Mutations in a minibinder designed against a bacterial VapC family toxin

The target, a VapC family toxin of a type II toxin-antitoxin system, has the sequence: MSAPSNPQGSVVIDANVLIAICSKKAGRHIKAEDRLKHYGQQGWHLYAPGVIVAETLYVLCGKYQNGLLTSSEHTTAIQTFQIYMGTINMAPSGDGALIKRAEEIRSGYGCSRSADSIYLALAEELLKSGPGELLTFDQDLQKQAAKNAPTVAIHLLT

The starting binder, an 81-residue miniprotein, has the sequence: QDFFRRRFPPDVQALFRILLDFLDAFDDDGGDIDADLNPDLFDLREYLEDRAGPGVARRLLFLYLLFYDEVVRAFKERQAQ

This is the structural model for those sequences.
């Protein structure tokens, strides 16, 4: 029987991180990729709620529609997104299992930004099994976590 | 192999060894390891999922994607000896 490995952590990935990686905008993709390498070096697992799919597709389509991506850049962004989704675990019991806790978190700030609460709920759930954090570019998510889900460590990319 | 031993915990080192073994097999089956990131990554993902199951494949693909230069270098070194 081999010795057990070190405890492995989990990181919840915000849609804005995948959007940065896929759209390769203004060096933000480099910061995101460097942090993902850090998790890889630590043996951590990547997680996201299923809603990340719809969110990322919507924003990438918007960037193409508004002329921020050419047709070929949009096609490449979608391919990159598909590949990265192959490296990410979905919520272990599905997004539906997170609804109750996500609503408790959201109740502190109304209906605007309510999608943030499911990411925070997932990150809280994963903390039951080991170390973890949520990776985001969004400073407002960090503020919401401090107030409404304070056990969730946020790694804020800038 | 000293690069991986210095940089990664033992369980991740084991994953890199497994990844390199699958890359050898993928190459033997006609897969293209030297291609740009995009052209064969869907084929590699499918290969890994079929052979290792979706959980292990997720981790292997992650390591391949983020550490591509190091993995390809190690793969080529294994091919040479």
């Amino acid at each position: 029987m081999s010795a057990p490995s070190n405890p492995q952590g989990s990181v919840v990935i915000d849609a804005n991180v995948l959007i940065a990686i896929c759209s390769k905008k203004a060096g933000r993709h480099i910061k995101a990729e460097d942090r993902l390498k850090h998790y890889g070096q630590q043996g951590w697992h990547l997680y996201a709620p299923g809603v990340i799919v719809a969110e990322t597709l919507y924003v990438l389509c918007g960037k193409y529609q508004n002329g921020l991506l050419t047709s070929s850049e949009h096609t490449t962004a979608i391919q990159t997104f598909q590949i990265y989704m192959g490296t990410i675990n979905m919520a272990p019991s599905g997004d539906g299992a997170l609804i109750k806790r996500a609503e408790e978190i959201r109740s502190g700030y109304g209906c605007s930004r309510s999608a943030d609460s499911i990411y925070l709920a997932l990150a809280e759930e994963l903390l039951k099994s080991g170390p973890g954090e949520l990776l985001t570019f969004d400073q407002d998510l960090q503020k919401q976590a401090a107030k409404n889900a304070p056990t969730v460590a946020i790694h804020l990319l800038t | 192999q000293d690069f991986f031993r210095r940089r990664f915990p033992p369980d991740v080192q084991a994953l890199f060894r497994i990844l390199l073994d699958f890359l050898d097999a993928f190459d033997d089956d006609g897969g293209d390891i030297d291609a740009d990131l995009n052209p064969d990554l869907f084929d590699l993902r499918e290969y890994l999922e079929d052979r290792a199951g979706p959980g292990v494949a997720r981790r292997l693909l992650f390591l391949y994607l983020l550490f591509y230069d190091e993995v390809v270098r190690a793969f080529k070194e294994r091919q040479a000896q």

The site spans two helical stretches of the target, around L36 to Q42 and Q82 to T87, with the strand W44 to L46 and nearby loops. Binder helix 4 lies across it, helix 3 meets the target near Q82 and I83, and the binder's N-terminal region reaches target Q8 and Q41. All structures and binding effects described here are model predictions, and experiments might show something different.

The first mutant is R7G, in binder helix 1, where the arginine only grazes target Q41. It outperforms the starting design in silico and becomes the running best. G7 makes no lasting contact with the target, so no new interaction explains the gain. Glycine may give the end of the helix useful freedom.

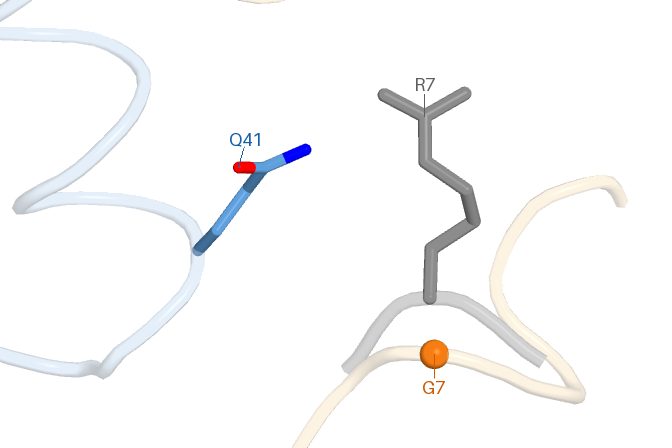
R7G beside target Q41, with the old side chain in gray, the new one in orange and target residues in blue. Here and below, any dashes link polar atoms that lie close in one sampled model; the text goes by what most predictions agree on, which may be fewer bonds.

R58D reverses a charge in binder helix 4, where the arginine lies against target T87, I88 and N89 and hydrogen bonds to N89. Predicted affinity falls sharply, and the binder can no longer be placed with confidence. Aspartate is much shorter and cannot donate hydrogen bonds, so the reach and donor groups of arginine probably matter at this target loop.

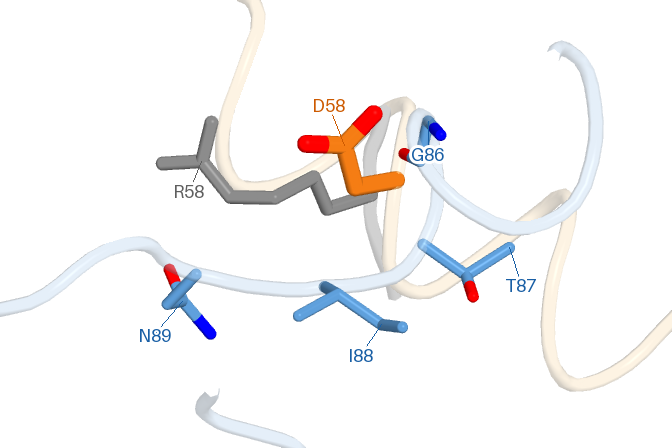
R58D with target G86, T87, I88 and N89, the mutant superimposed on the earlier design's pose.

In V12W+L66N, the helix 2 valine sits at the fringe of target G40 to G43, while the helix 4 leucine rests on target E33, L36 and K37. The mutant ranks far worse and has no reliable pose. Tryptophan may crowd the target backbone, and asparagine is a poor match for L36 and the aliphatic stem of K37. Either could be responsible.

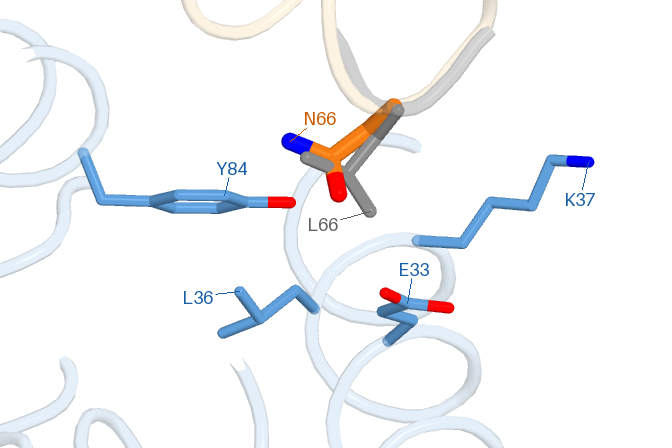
L66N with target E33, L36, K37 and Y84.

F8Y+L61F alters a binder loop phenylalanine that contacts target Q41 and a helix 4 leucine that covers target G86 and T87. Predicted binding is reduced. Y8 stays on Q41, but F61 trades G86 for I83 while keeping T87, and binder F42 loses target Q79. The ring may fit this helical surface less well than leucine, although the added hydroxyl at position 8 could also contribute.

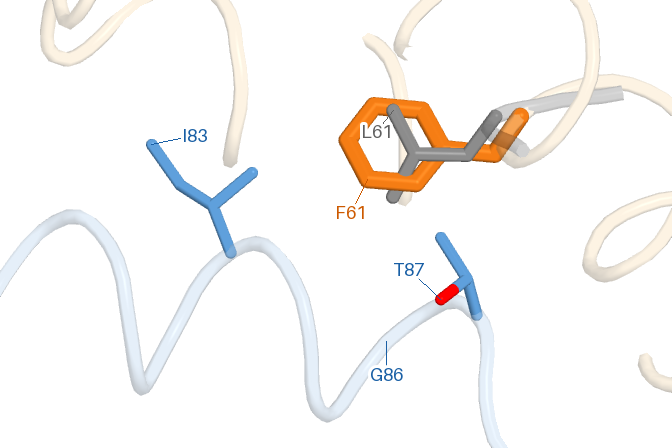
L61F with target I83, G86 and T87.

R58Q+R59K+F67V changes three helix 4 residues. R58 holds the target loop at N89, R59 bonds to the backbone of target G43 and lies on H45, and F67 covers target K37, G40 and Q41. The combination is expected to hurt badly, and its binding mode is uncertain. Both guanidinium groups and a broad aromatic face disappear together, so the cost cannot be divided among them.

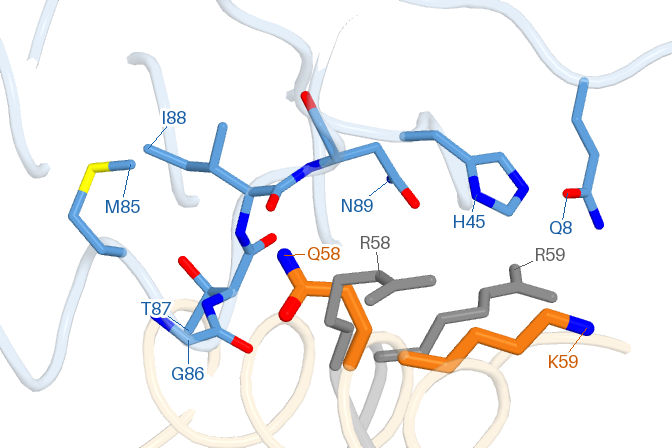
R58Q and R59K near target Q8, H45 and M85 to N89, with the mutant overlaid on the earlier design's pose.

R58W+F67W places tryptophan at both ends of the helix 4 contact surface, replacing the arginine at target T87 to N89 and the phenylalanine at target K37, G40 and Q41. It underperforms by a wide margin in silico, with no dependable pose. Extra nonpolar area evidently does not suffice. The rigid indole may be unable to mimic the arginine's hydrogen bonding, or may be too large at position 67.

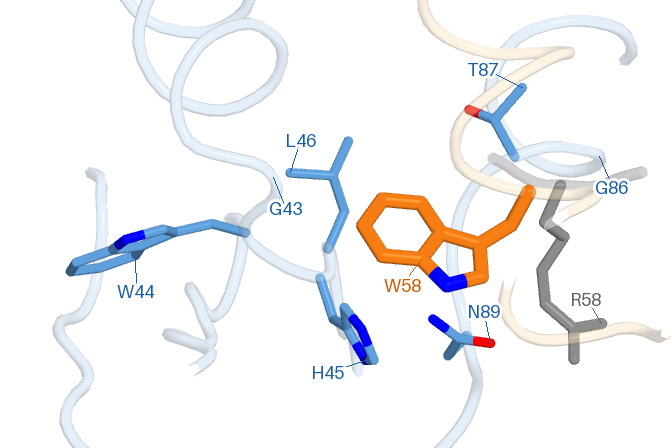
R58W with target G43 to L46, G86, T87 and N89.

F8T+R58N shortens the binder residues that meet target Q41 and the target loop at N89. Predicted affinity falls, and the binder shifts on the target. T8 hardly reaches Q41, which binder P9 now contacts. N58 hydrogen bonds to target T87 and the backbone of I83 and lies against I83 and G86. Binder R45 and L61 also move onto I83, while F42 leaves target Q82 and I83 and R45 loses its bond to Q82. The shorter side chain at 58 appears to find nearer partners at the expense of the original arrangement, though F8T may share the blame.

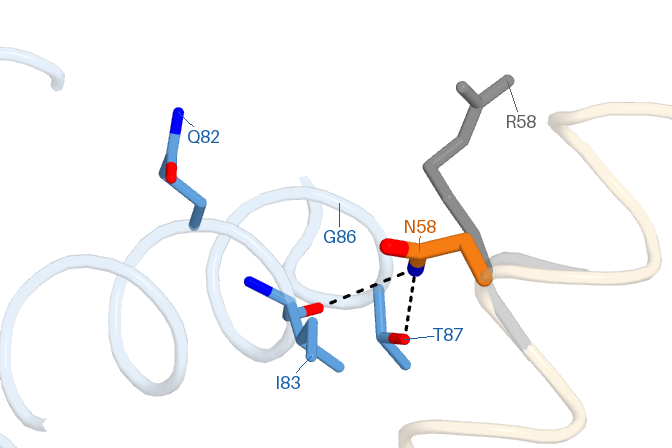
R58N with target Q82, I83, G86 and T87, the old binder superimposed on the new pose.

L66Y enlarges the binder leucine that lies on target E33, L36 and K37. This mutant ranks worse. The tyrosine keeps L36 and reaches target Y84 but gives up E33 and K37, and binder L63 comes away from target G40. A compact aliphatic side chain probably sits better against this target helix than a long ring with a polar tip.

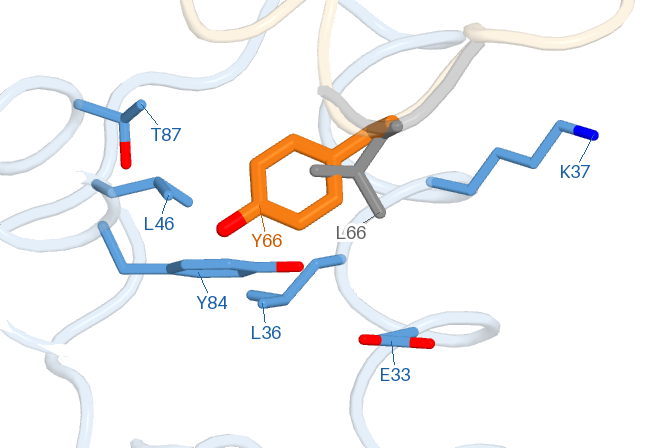
L66Y with target E33, L36, K37, L46, Y84 and T87.

F42R+F67R replaces two binder phenylalanines, one in helix 3 that starts out against target Q79, Q82 and I83, and one in helix 4 against target K37, G40 and Q41. Predicted binding is greatly reduced, and no convincing complex emerges. Two nonpolar faces become charged, and R67 would lie near the like-charged K37. Both effects are plausible, but neither is tested alone.

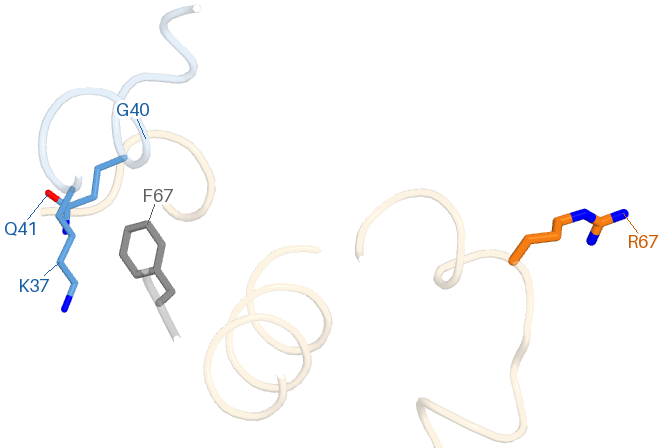
F67R with target K37, G40 and Q41, the mutant shown in the earlier design's pose.

R45Q+L66R changes the helix 3 arginine that bonds to the backbone of target Q82, along with the leucine on target E33, L36 and K37. The mutant ranks far worse, and its placement is unresolved. Although arginine at 66 could in principle pair with E33, it also brings charge to L36 and K37, which fits the poor showing of other polar residues here. Shortening R45 may add to the loss.

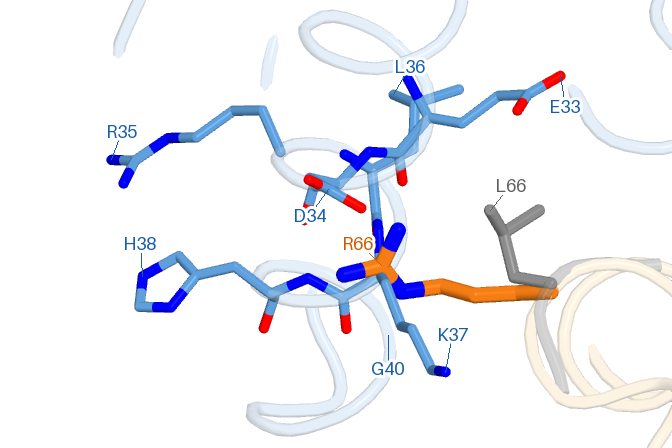
L66R with target E33 to H38 and G40, the mutant overlaid on the earlier design's pose.

In D11N+N38Q+F62S, binder D11 hydrogen bonds to target Q8, binder N38 to target Q79, and binder F62 sits among target L36, G40, L46 and T87. Predicted affinity falls. N11 and Q38 only brush their former partners, and S62 retains just T87. Binder L63 also loses target G40, and L66 loses target E33. Emptying the largely nonpolar space around F62 is a likely cause, alongside the lost hydrogen bonds.

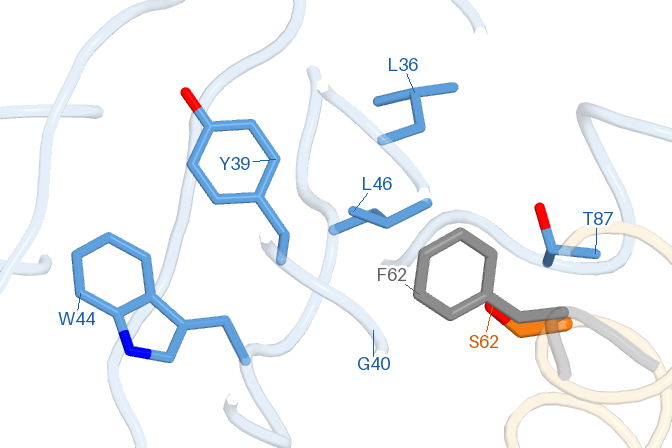
F62S with target L36, Y39, G40, W44, L46 and T87.

F8H swaps the binder ring on target Q41 for a smaller, polar one. It underperforms the running best in silico. H8 remains on Q41 and adds a hydrogen bond to its backbone, while binder L37 gains target T80 and I83 and binder L65 loses target Y84. The new bond does not bring a net gain, perhaps because this position prefers a nonpolar side chain.

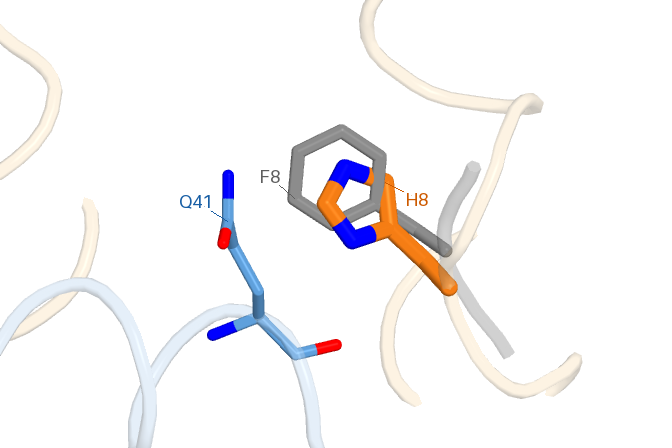
F8H with target Q41.

P9T+R59F changes a binder loop proline that touches target Q42 and the helix 4 arginine at target G43 and H45. Predicted binding is improved, and both mutations enter the running best. T9 contacts target Q8 and Q42, hydrogen bonds to Q8, and forms a main-chain hydrogen bond with target Q41. F59 spreads over target G40, G43, W44 and H45. Binder G7 gains a backbone bond to Q42 and L15 reaches target P4, while helix 3 loses the F42 contacts with target Q79 and I83 and the R45 bond to target Q82. Removing proline frees a backbone NH, and glycines leave a flat surface for a ring, so either mutation could drive the gain.

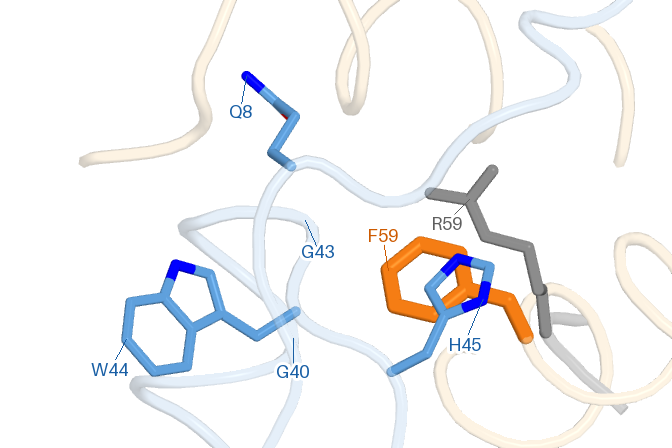
R59F with target Q8, G40, G43, W44 and H45.

L41F enlarges a binder helix 3 leucine that is now only marginally in contact with target I83. Predicted binding is essentially unchanged, and the mutation is not kept. F41 settles against I83, but binder L61 loses target T87, and the two effects may cancel.

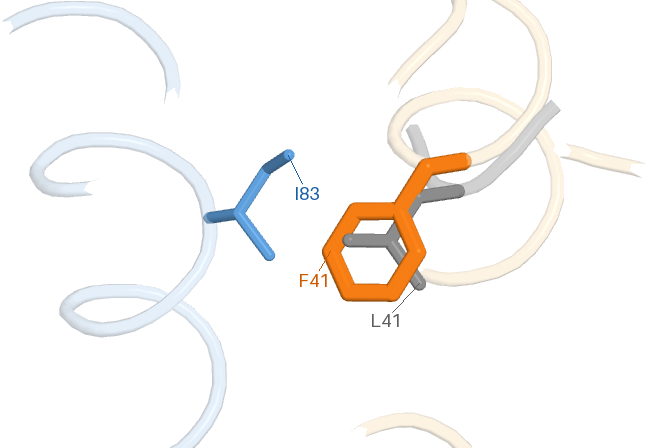
L41F with target I83.

F8Y+D11S+L61T alters the binder residues that touch target Q41, target P4 and Q8, and target T87, respectively. Predicted affinity falls steeply. Y8 and T61 keep their partners, but S11 has no persistent contact, binder T9 loses its bond to Q8, and binder L15 leaves P4. The hold on the target's N-terminal loop seems to loosen, possibly because serine cannot stand in for the aspartate, though the other two mutations may contribute.

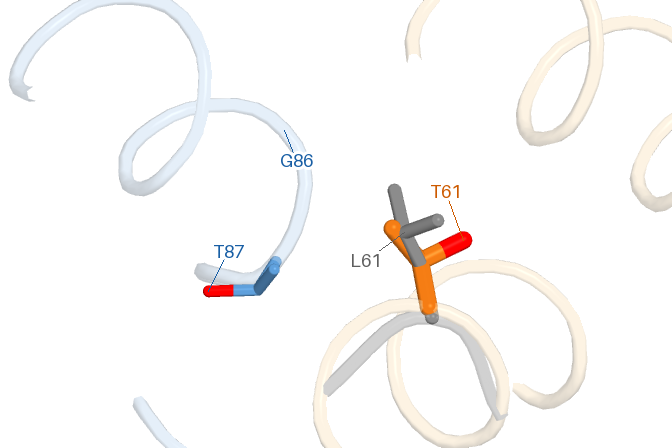
L61T with target G86 and T87.

F8M+G55R+L66I replaces the binder phenylalanine on target Q41, a helix 4 glycine that scarcely meets target H45 and N89, and the leucine now on target L36 and K37. The mutant ranks better and is carried forward whole. M8 keeps Q41, R55 extends to target P7 and H45, and I66 recovers target E33 while retaining L36 and K37. Binder V12 also gains Q41. Positions 8 and 66 stay nonpolar while the arginine fills a space that glycine left open, a plausible basis for the gain, although no mutation is isolated.

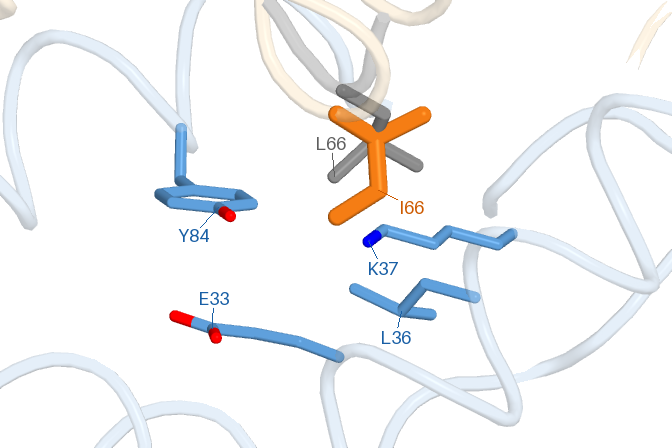
L66I with target E33, L36, K37 and Y84.

D11N+I66T changes the binder aspartate bonded to target Q8 and the isoleucine on target E33, L36 and K37. The pair is expected to hurt. N11 makes no stable contact and T66 keeps only K37. Binder F62 gains target Y39, but the T9 bond to Q8 and the contacts of binder V12 and L15 with target Q41 and P4 are lost. Threonine is branched like isoleucine but smaller and polar, so it probably cannot cover L36. The losses at the target's N-terminal loop resemble those seen with D11S.

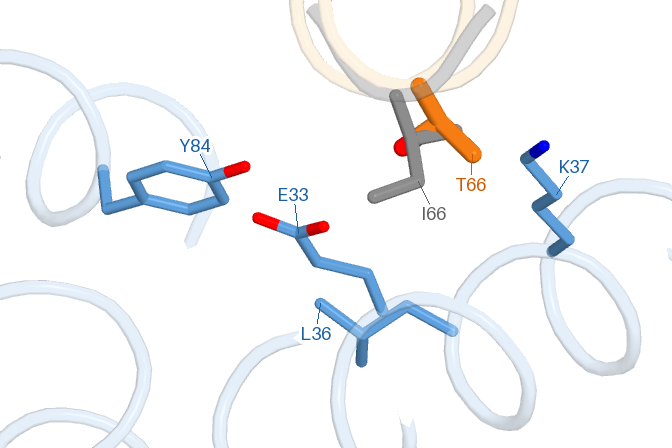
I66T with target E33, L36, K37 and Y84.

L37P+L41F changes two binder leucines near target I83: L37, in a loop, only skims it, while L41 now lies against it. Predicted affinity rises, and both mutations are kept. P37 has no regular target contact, F41 contacts I83, and binder L61 again loses target T87. The contacts do not explain the gain. Since L41F alone was neutral in an earlier background, proline may help by stiffening the loop before helix 3, but it is not tested separately.

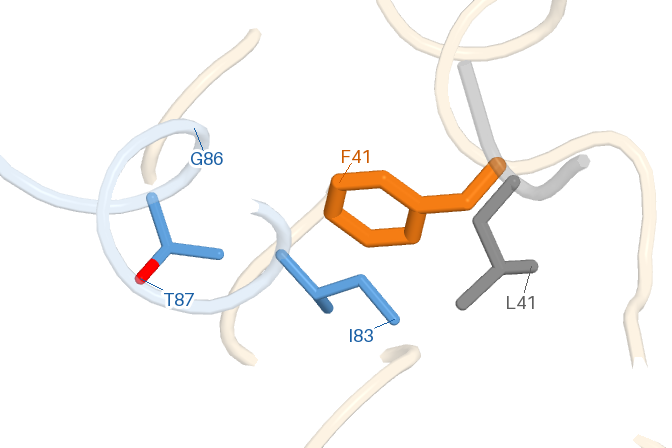
L41F with target I83, G86 and T87.

This mutant is the best design overall, ranking far better than the start and with a confidently predicted interface. It carries R7G+F8M+P9T+L37P+L41F+G55R+R59F+L66I, and its sequence is: QDFFRRGMTPDVQALFRILLDFLDAFDDDGGDIDADPNPDFFDLREYLEDRAGPRVARFLLFLYLIFYDEVVRAFKERQAQ

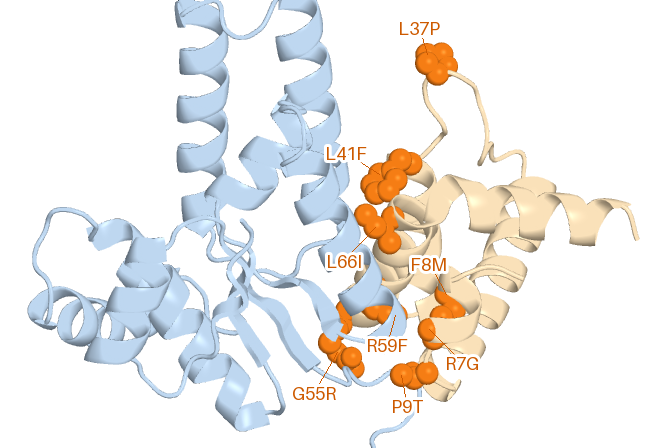
The whole final complex, with the target in pale blue, the binder in pale orange and side chains that differ from the start as orange spheres.

The predictions favor a binder whose helix 4 presents a nonpolar face to the target: aromatic F59 over target G40 and G43 to H45, F62 among target L36, G40, L46 and T87, leucine or isoleucine at 66 against target E33, L36 and K37, and F67 on target K37 and Q41. Binder F41, F42 and L65 cover target I83. Long arginines suit the edges, with R58 bonding to target I88 and N89 and R55 to target S5 and N6. In the binder's N-terminal region, the favored residues are glycine at 7, methionine or phenylalanine at 8, threonine at 9 for bonds to target Q8 and Q41, and aspartate at 11 beside the target's N-terminal loop.

The predictions disfavor aspartate at binder position 58, tyrosine at 66 and histidine at 8, each tested alone. Combined mutations give weaker evidence against other replacements of R58, polar or charged residues at 42, 62 and 66, and changes to D11, L61 or F67. An added hydrogen bond or a larger side chain does not by itself improve predicted binding at this site.